# A nanobody against a tetratricopeptide repeat protein

The target, a tetratricopeptide repeat protein from Gammaproteobacteria: VEIAHFYCVLALQAMGSDDLDRVMSLLKRADAADKQCARVSIMFGRIYMAQNDYAKAAESLQRVLSQDKELVSETLPMLQECYTHLPE

The starting nanobody, numbered sequentially along its chain: EVQLVESGGGQVETGGSLRLSCQASGSTFTIFGMAWFRQRPGKEREFVATINILLNEPTYGSSVKGRFTISRDNAKSTVYLQMNSLKPEDTAVYYCYARRIRGGSWGQGTQVTVSS

Here is the predicted structure of the unmutated complex.
Amino acid sequence: VEIAHFYCVLALQAMGSDDLDRVMSLLKRADAADKQCARVSIMFGRIYMAQNDYAKAAESLQRVLSQDKELVSETLPMLQECYTHLPE
Amino acid sequence: EVQLVESGGGQVETGGSLRLSCQASGSTFTIFGMAWFRQRPGKEREFVATINILLNEPTYGSSVKGRFTISRDNAKSTVYLQMNSLKPEDTAVYYCYARRIRGGSWGQGTQVTVSS
Repeated sequence: VEIAHFYCVLALQAMGSDDLDRVMSLLKRADAADKQCARVSIMFGRIYMAQNDYAKAAESLQRVLSQDKELVSETLPMLQECYTHLPE
Repeated sequence: EVQLVESGGGQVETGGSLRLSCQASGSTFTIFGMAWFRQRPGKEREFVATINILLNEPTYGSSVKGRFTISRDNAKSTVYLQMNSLKPEDTAVYYCYARRIRGGSWGQGTQVTVSS
């Protein structure tokens, strides 16, 4: 948890310098340190959506549903948006 | 594209309180943080408060710390600024800012006037 928080702080700093590759790398380290951190999964989802990678965004956001039920209401609208862009 | 609409501004006496709201619309899932800035008469736009989505942690400018509180609605793309113990020097146009991956978006501003 505190190792994951440390990587999240670094990721926020990288966002300030527009270094998206570093942001992604740091978020991956945060995820490795705490597989149950739903806010990291939400952030992956948001980044992938901004890149129009709705398949990866949906995959990331789906993890939130088992990680933290209190974040489901924030997550479902994003998942619905992803699905409007995916073949079905 | 993200659009921001501020509300809640107005006139209030010294010592009073106001609550500002900023509603985001459009591609709101691209927002990674929200902030309030203000521009006092004849001055440059200055930082007031921010809250990031990743850690959900607020940060304040020194002149408002302890008096202002920023908060976010988890289910809505809305950020609030509770302003207490207002002083005449808080008179300004208050702007909402949404940070995106590259750059950000500004609201139109809402006037806050604190009378003596």

All structures and binding effects described here are computed predictions, and none has been measured.

## The CDR1 and CDR2 loops

What happens when the nanobody takes F32Y/I53L/L55A? Phe32 in CDR1 lies against the target's Met15, Met43, Arg46 and Ile47, while in CDR2 Ile53 meets Arg46 and Leu55 covers His5, Cys8 and Leu12. Predicted affinity falls, and the complex cannot be modelled reliably. A hydroxyl in a greasy patch or a shortened residue 55 could be responsible, but the mutations cannot be separated. The starting design remains the reference, the best so far.

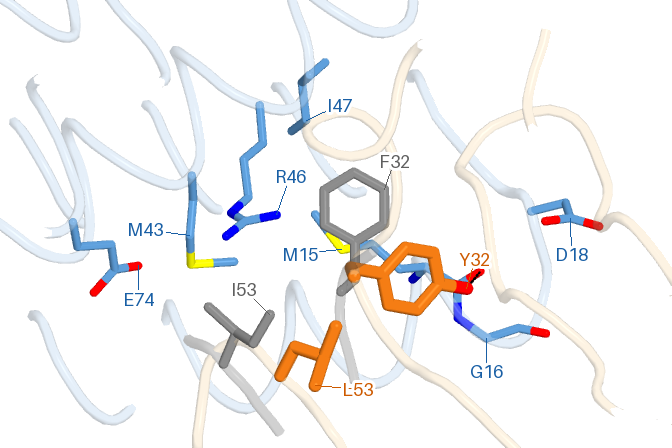
F32Y and I53L near the target's Met15, Met43, Arg46 and Ile47, with old side chains gray, new ones orange and target residues blue. Dashes in these pictures mark polar contacts in a single prediction; some don't hold up in repeat predictions, and the text doesn't count them.

The nanobody's Asn52 rests against the target's Leu12, so does the hydrophobic N52I suit it? Predicted affinity falls, and the mutation is dropped. No trustworthy structure emerges, although one possibility is that the loop prefers a small polar residue here.

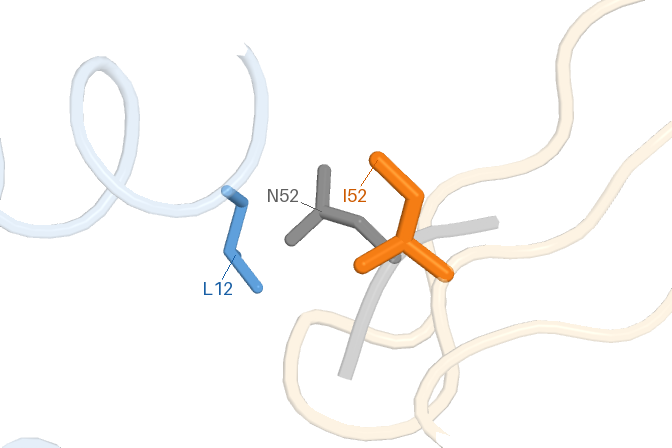
N52I beside the target's Leu12.

What about I53F alone, which puts a ring where Ile53 touches the target's Arg46? Predicted affinity rises sharply, and this becomes the reference. Phe53 only grazes Arg39, Met43 and Arg46. Elsewhere, the nanobody's Phe29 gains contact with Pro77, and its Thr28 loses a backbone hydrogen bond to Arg46. These contacts hardly explain so large a gain, though the ring may help seat the loops.

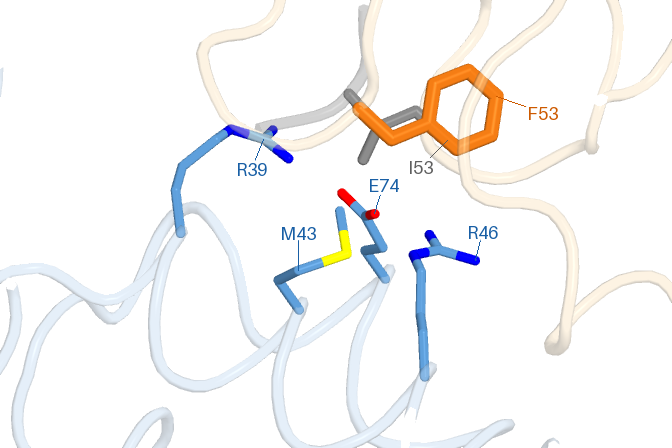
I53F among the target's Arg39, Met43, Arg46 and Glu74.

Thr28 in CDR1 now just brushes the target's Arg46, so what does T28P do? It raises predicted affinity and is carried forward. Pro28 makes equally little contact, so the benefit may come from proline stiffening the loop.

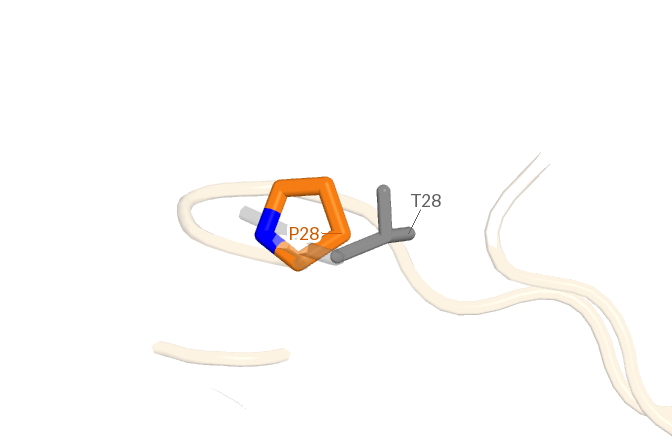
T28P, with no target residue near enough to be drawn.

## Contacts across the three loops

How does F29M/L55I/R99K fare? Phe29 lies across the target's Met49, Pro77, Met78 and Glu81, with a backbone hydrogen bond to Arg46, and Leu55 covers His5, Cys8 and Leu12. Arg99 in CDR3 forms a salt bridge with Asp18 and a hydrogen bond to the Met15 backbone.

Predicted affinity falls steeply, so the reference stays. Ile55 keeps the same partners, but Met29 loses Glu81 and Lys99 has no lasting hold on the target. Either loss could contribute, as could isoleucine's different shape.

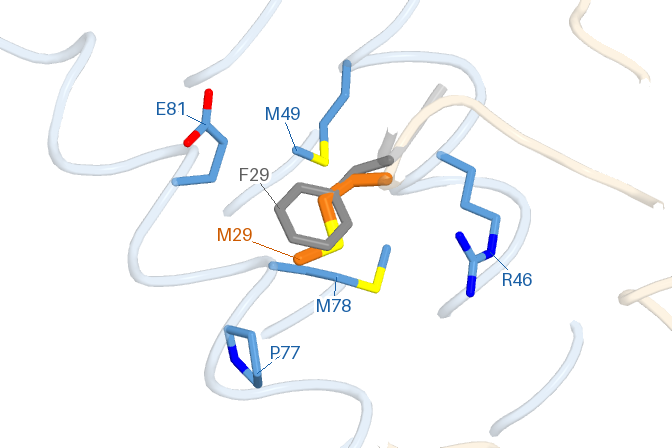
F29M with the target's Arg46, Met49, Pro77, Met78 and Glu81.

Can CDR2 accommodate N52Y/F53L/L55F? Asn52 touches the target's Leu12, Phe53 skims Arg39, Met43 and Arg46, and Leu55 sits on His5, Cys8 and Leu12. The round brings a large fall in predicted affinity and is discarded. With no dependable structure, we can only suspect crowding around Leu12 or the removal of the helpful Phe53.

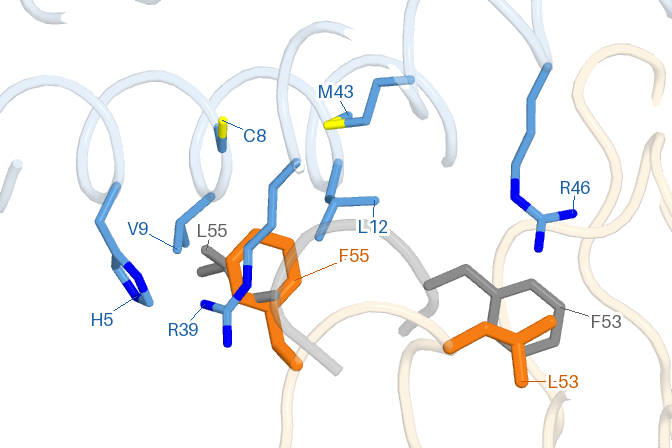
L55F and F53L near the target's His5, Cys8, Leu12, Arg39, Met43 and Arg46.

The nanobody's Asn56 leans on the target's positively charged Arg39, so what comes of the negative charge in N56D? Predicted affinity holds about steady, and Asn56 stays. Asp56 keeps the contact and adds a salt bridge, but the attraction may only repay the cost of pulling water away from both charges.

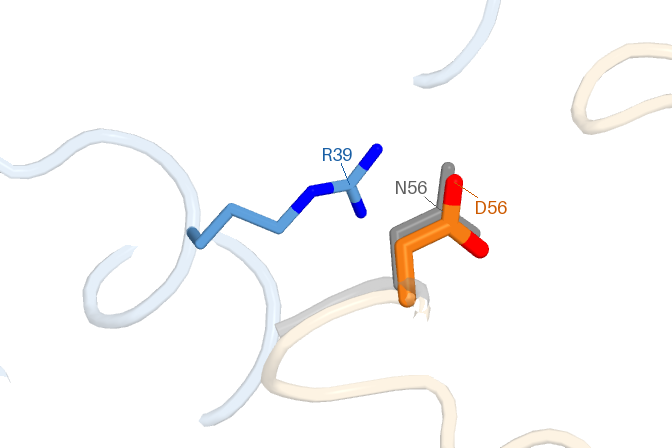
N56D next to the target's Arg39.

Where does N52D/R99K/I101L lead? Asn52 touches the target's Leu12, Arg99 engages Asp18 and the Met15 backbone, and Ile101 in CDR3 rests on Leu20 and Ala50. Predicted affinity rises, and all three mutations enter the reference.

Asp52 and Leu101 keep those partners, while Lys99 retains only the Asp18 salt bridge. The nanobody gains hydrogen bonds from Glu57 to His5 and from the Gly103 backbone to Asp18, though its Ile31 backbone loses one to Arg46. A small shift in seating may explain the gain, and no single mutation can take the credit. R99K also appeared in an unfavorable combination, so its surroundings may matter.

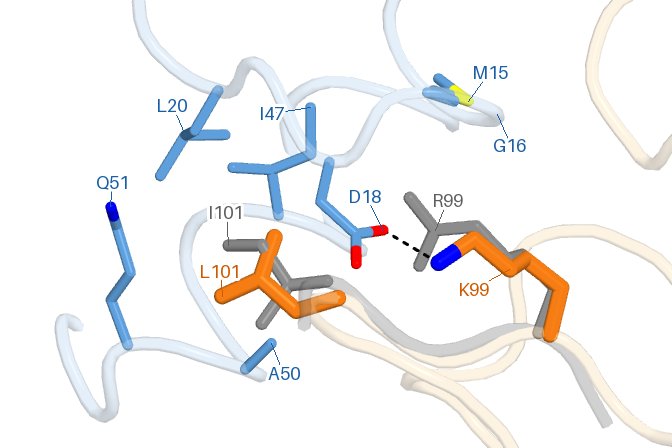
I101L and R99K near the target's Met15, Asp18, Leu20 and Ala50.

Is there room for the hydroxyl of F29Y, where Phe29 spans the target's Met49, Pro77, Met78 and Glu81? Predicted affinity is essentially unchanged, and Phe29 is retained. Tyr29 preserves these contacts and the backbone bond to Arg46, suggesting that the ring does the work and the hydroxyl adds little.

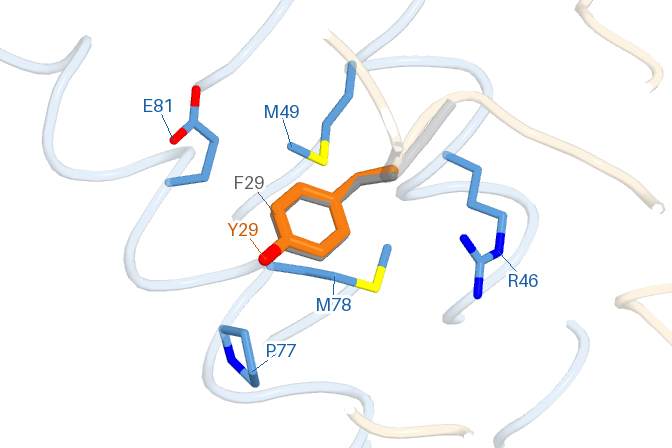
F29Y against the target's Arg46, Met49, Pro77, Met78 and Glu81.

## Around the target's His5 and Leu20

Glu57 in CDR2 hydrogen-bonds to the target's His5, so what follows from E57V? Predicted affinity falls, and the reference keeps its glutamate. Val57 finds no stable partner, probably because it is short and its side chain cannot form hydrogen bonds.

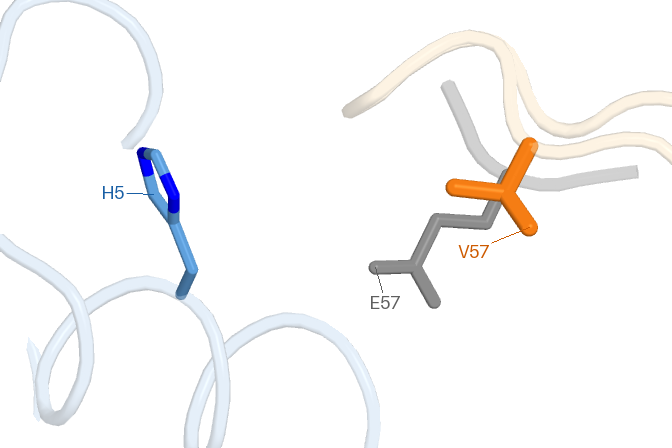
E57V near the target's His5.

Leu101 touches the target's Leu20 and Ala50, so how does the much larger L101W compare? Predicted affinity stays about level, and Leu101 remains. Trp101 additionally reaches Val23, Met24 and Ile47. The nanobody's Phe32 and Lys99 also pick up Met15, and its Leu54 picks up Arg39. The site seems to have room, but more contact does not translate into a predicted gain.

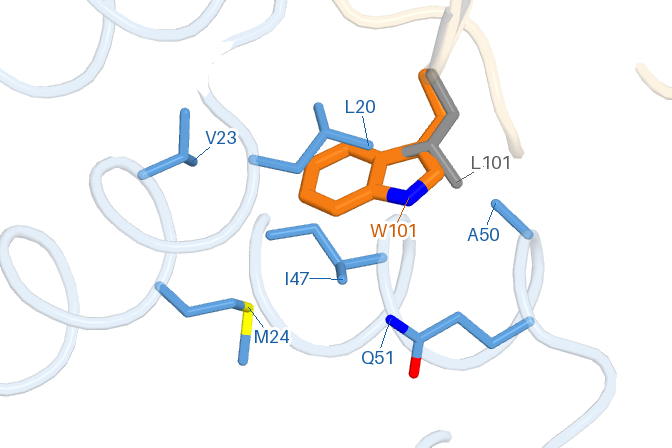
L101W among the target's Leu20, Val23, Met24, Ile47 and Ala50.

What results from E57K/K99R/L101G? Glu57 bonds to the target's His5, Lys99 pairs with Asp18, and Leu101 covers Leu20 and Ala50. Predicted affinity falls a long way, and the set is rejected. The placement is too uncertain to read contacts from. Arg99 worked in earlier references, so the charge reversal at 57 and the missing side chain at 101 are likelier causes, though neither is isolated.

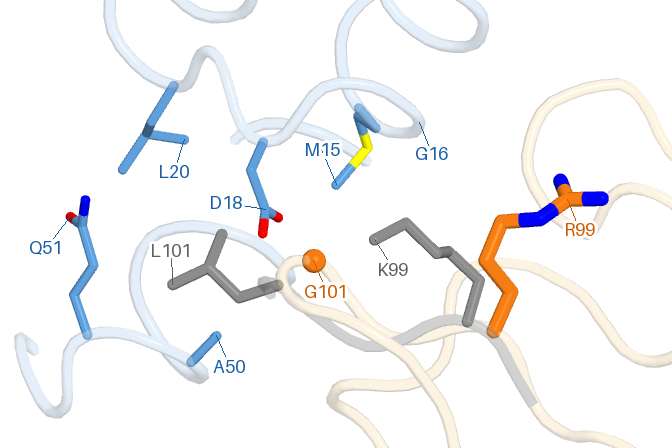
L101G and K99R near the target's Met15, Asp18, Leu20 and Ala50.

## CDR2 and the surface around the target's Leu12

Leu54 in CDR2 nestles among the target's Cys8, Leu12, Leu27, Val40 and Met43, so how is L54K received? The fall in predicted affinity is large, and Leu54 stays. No reliable complex is obtained. Lysine would presumably bury a charge in a hydrophobic pocket, with the like-charged Arg39 and Arg46 nearby.

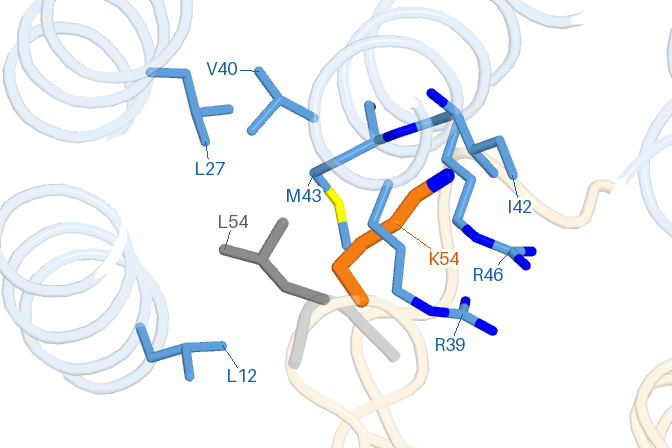
L54K laid onto the reference's pose, among the target's Leu12, Leu27, Arg39, Val40, Met43 and Arg46.

Next door, Leu55 covers the target's His5, Cys8 and Leu12, so what does a rigid proline do in L55P? Predicted affinity falls sharply, leaving the reference in place. Pro55 touches His5 and Arg39 but gives up Cys8 and Leu12. The nanobody's Leu54 loses Leu27 and Val40, and its Glu57 loses the His5 bond. Phe32 gains Leu12 and Met15, and Ile31 regains its backbone bond to Arg46, but these apparently cannot offset a loop dislodged from its pocket.

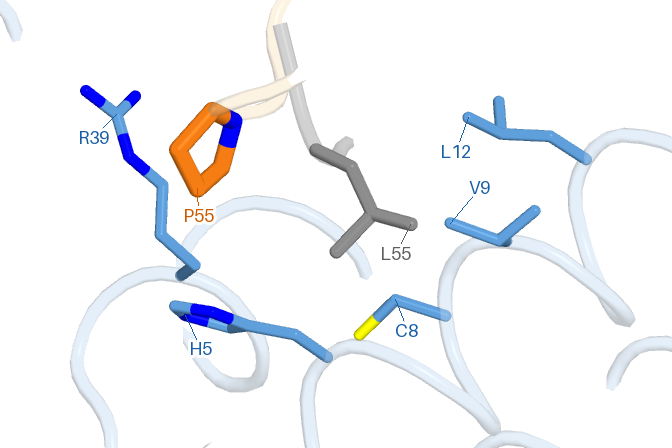
L55P near the target's His5, Cys8, Leu12 and Arg39.

The nanobody's Asp52 sits against the target's Leu12, so is the aromatic D52F a match? Predicted affinity falls, and Asp52 is kept. Phe52 still touches Leu12, Phe32 gains Met15, and the backbones of Ile31 and Phe53 bond to Arg46 and Arg39 respectively. These contacts do not explain the fall. Together with the isoleucine and tyrosine variants, however, it suggests a preference for a small polar residue at 52.

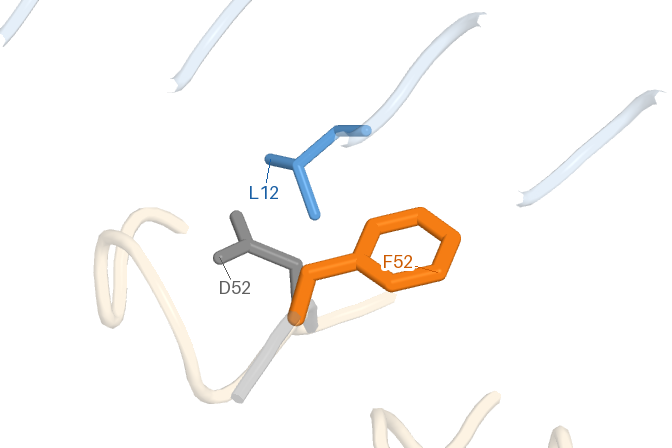
D52F beside the target's Leu12.

And what of L55W, which enlarges the side chain covering the target's His5, Cys8 and Leu12? Predicted affinity falls, so Leu55 remains. Trp55 keeps His5 and Cys8 and reaches Cys37 and Arg39, but leaves Leu12. The nanobody's Asp52 also loses Leu12, and its Leu54 loses Leu27 and Val40. Phe32 gains Met15, while hydrogen bonds link the Leu54 backbone to Arg39 and Lys99 to the Leu12 backbone. As with proline, the likely cost is a shallower seat for Leu54.

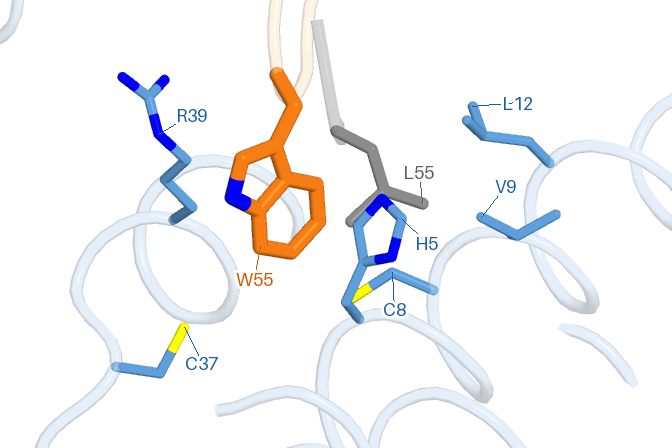
L55W among the target's His5, Cys8, Leu12, Cys37 and Arg39.

## The interface as a whole

The best design carries T28P/N52D/I53F/R99K/I101L, with a confidently modelled interface and a predicted affinity far above that of the start.

Its sequence is: EVQLVESGGGQVETGGSLRLSCQASGSPFTIFGMAWFRQRPGKEREFVATIDFLLNEPTYGSSVKGRFTISRDNAKSTVYLQMNSLKPEDTAVYYCYAKRLRGGSWGQGTQVTVSS

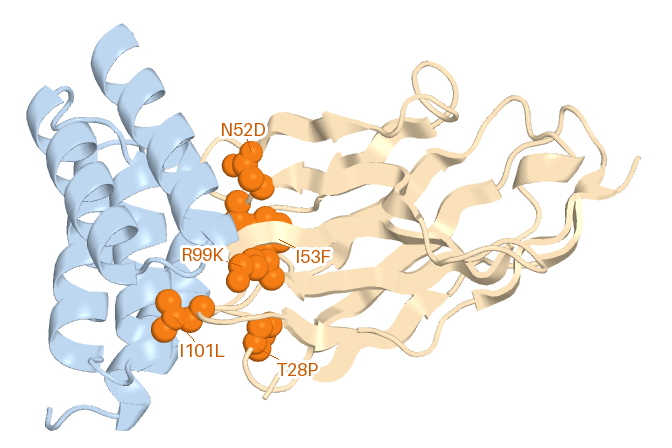
The final complex, with the target pale blue, the nanobody pale orange and side chains that differ from the start as orange spheres.

The predictions favor a hydrophobic center. In CDR2, that means Leu54 in the target's pocket of Cys8, Leu12, Leu27, Val40 and Met43, Leu55 over His5, Cys8 and Leu12, and Phe53 beside Arg46. In CDR1, they favor proline at 28 and accept phenylalanine or tyrosine at 29 over the target's Met49, Pro77, Met78 and Glu81, with Phe32 retained against Met43, Arg46 and Ile47. At 101 in CDR3, leucine is enough for the target's Leu20 and Ala50.

Around that center, the favored design has a small polar residue at 52, Glu57 bonded to the target's His5, and Lys99 and the Gly103 backbone holding Asp18. Its framework Arg72, never varied, pairs with the target's Glu74. The predictions argue against lysine at 54, proline or tryptophan at 55, bulky hydrophobic residues at 52 and valine at 57. Extra contacts alone, as with Asp56 or Trp101, bring no predicted benefit, and those gained while Leu54 slips from its pocket come with lower predicted affinity.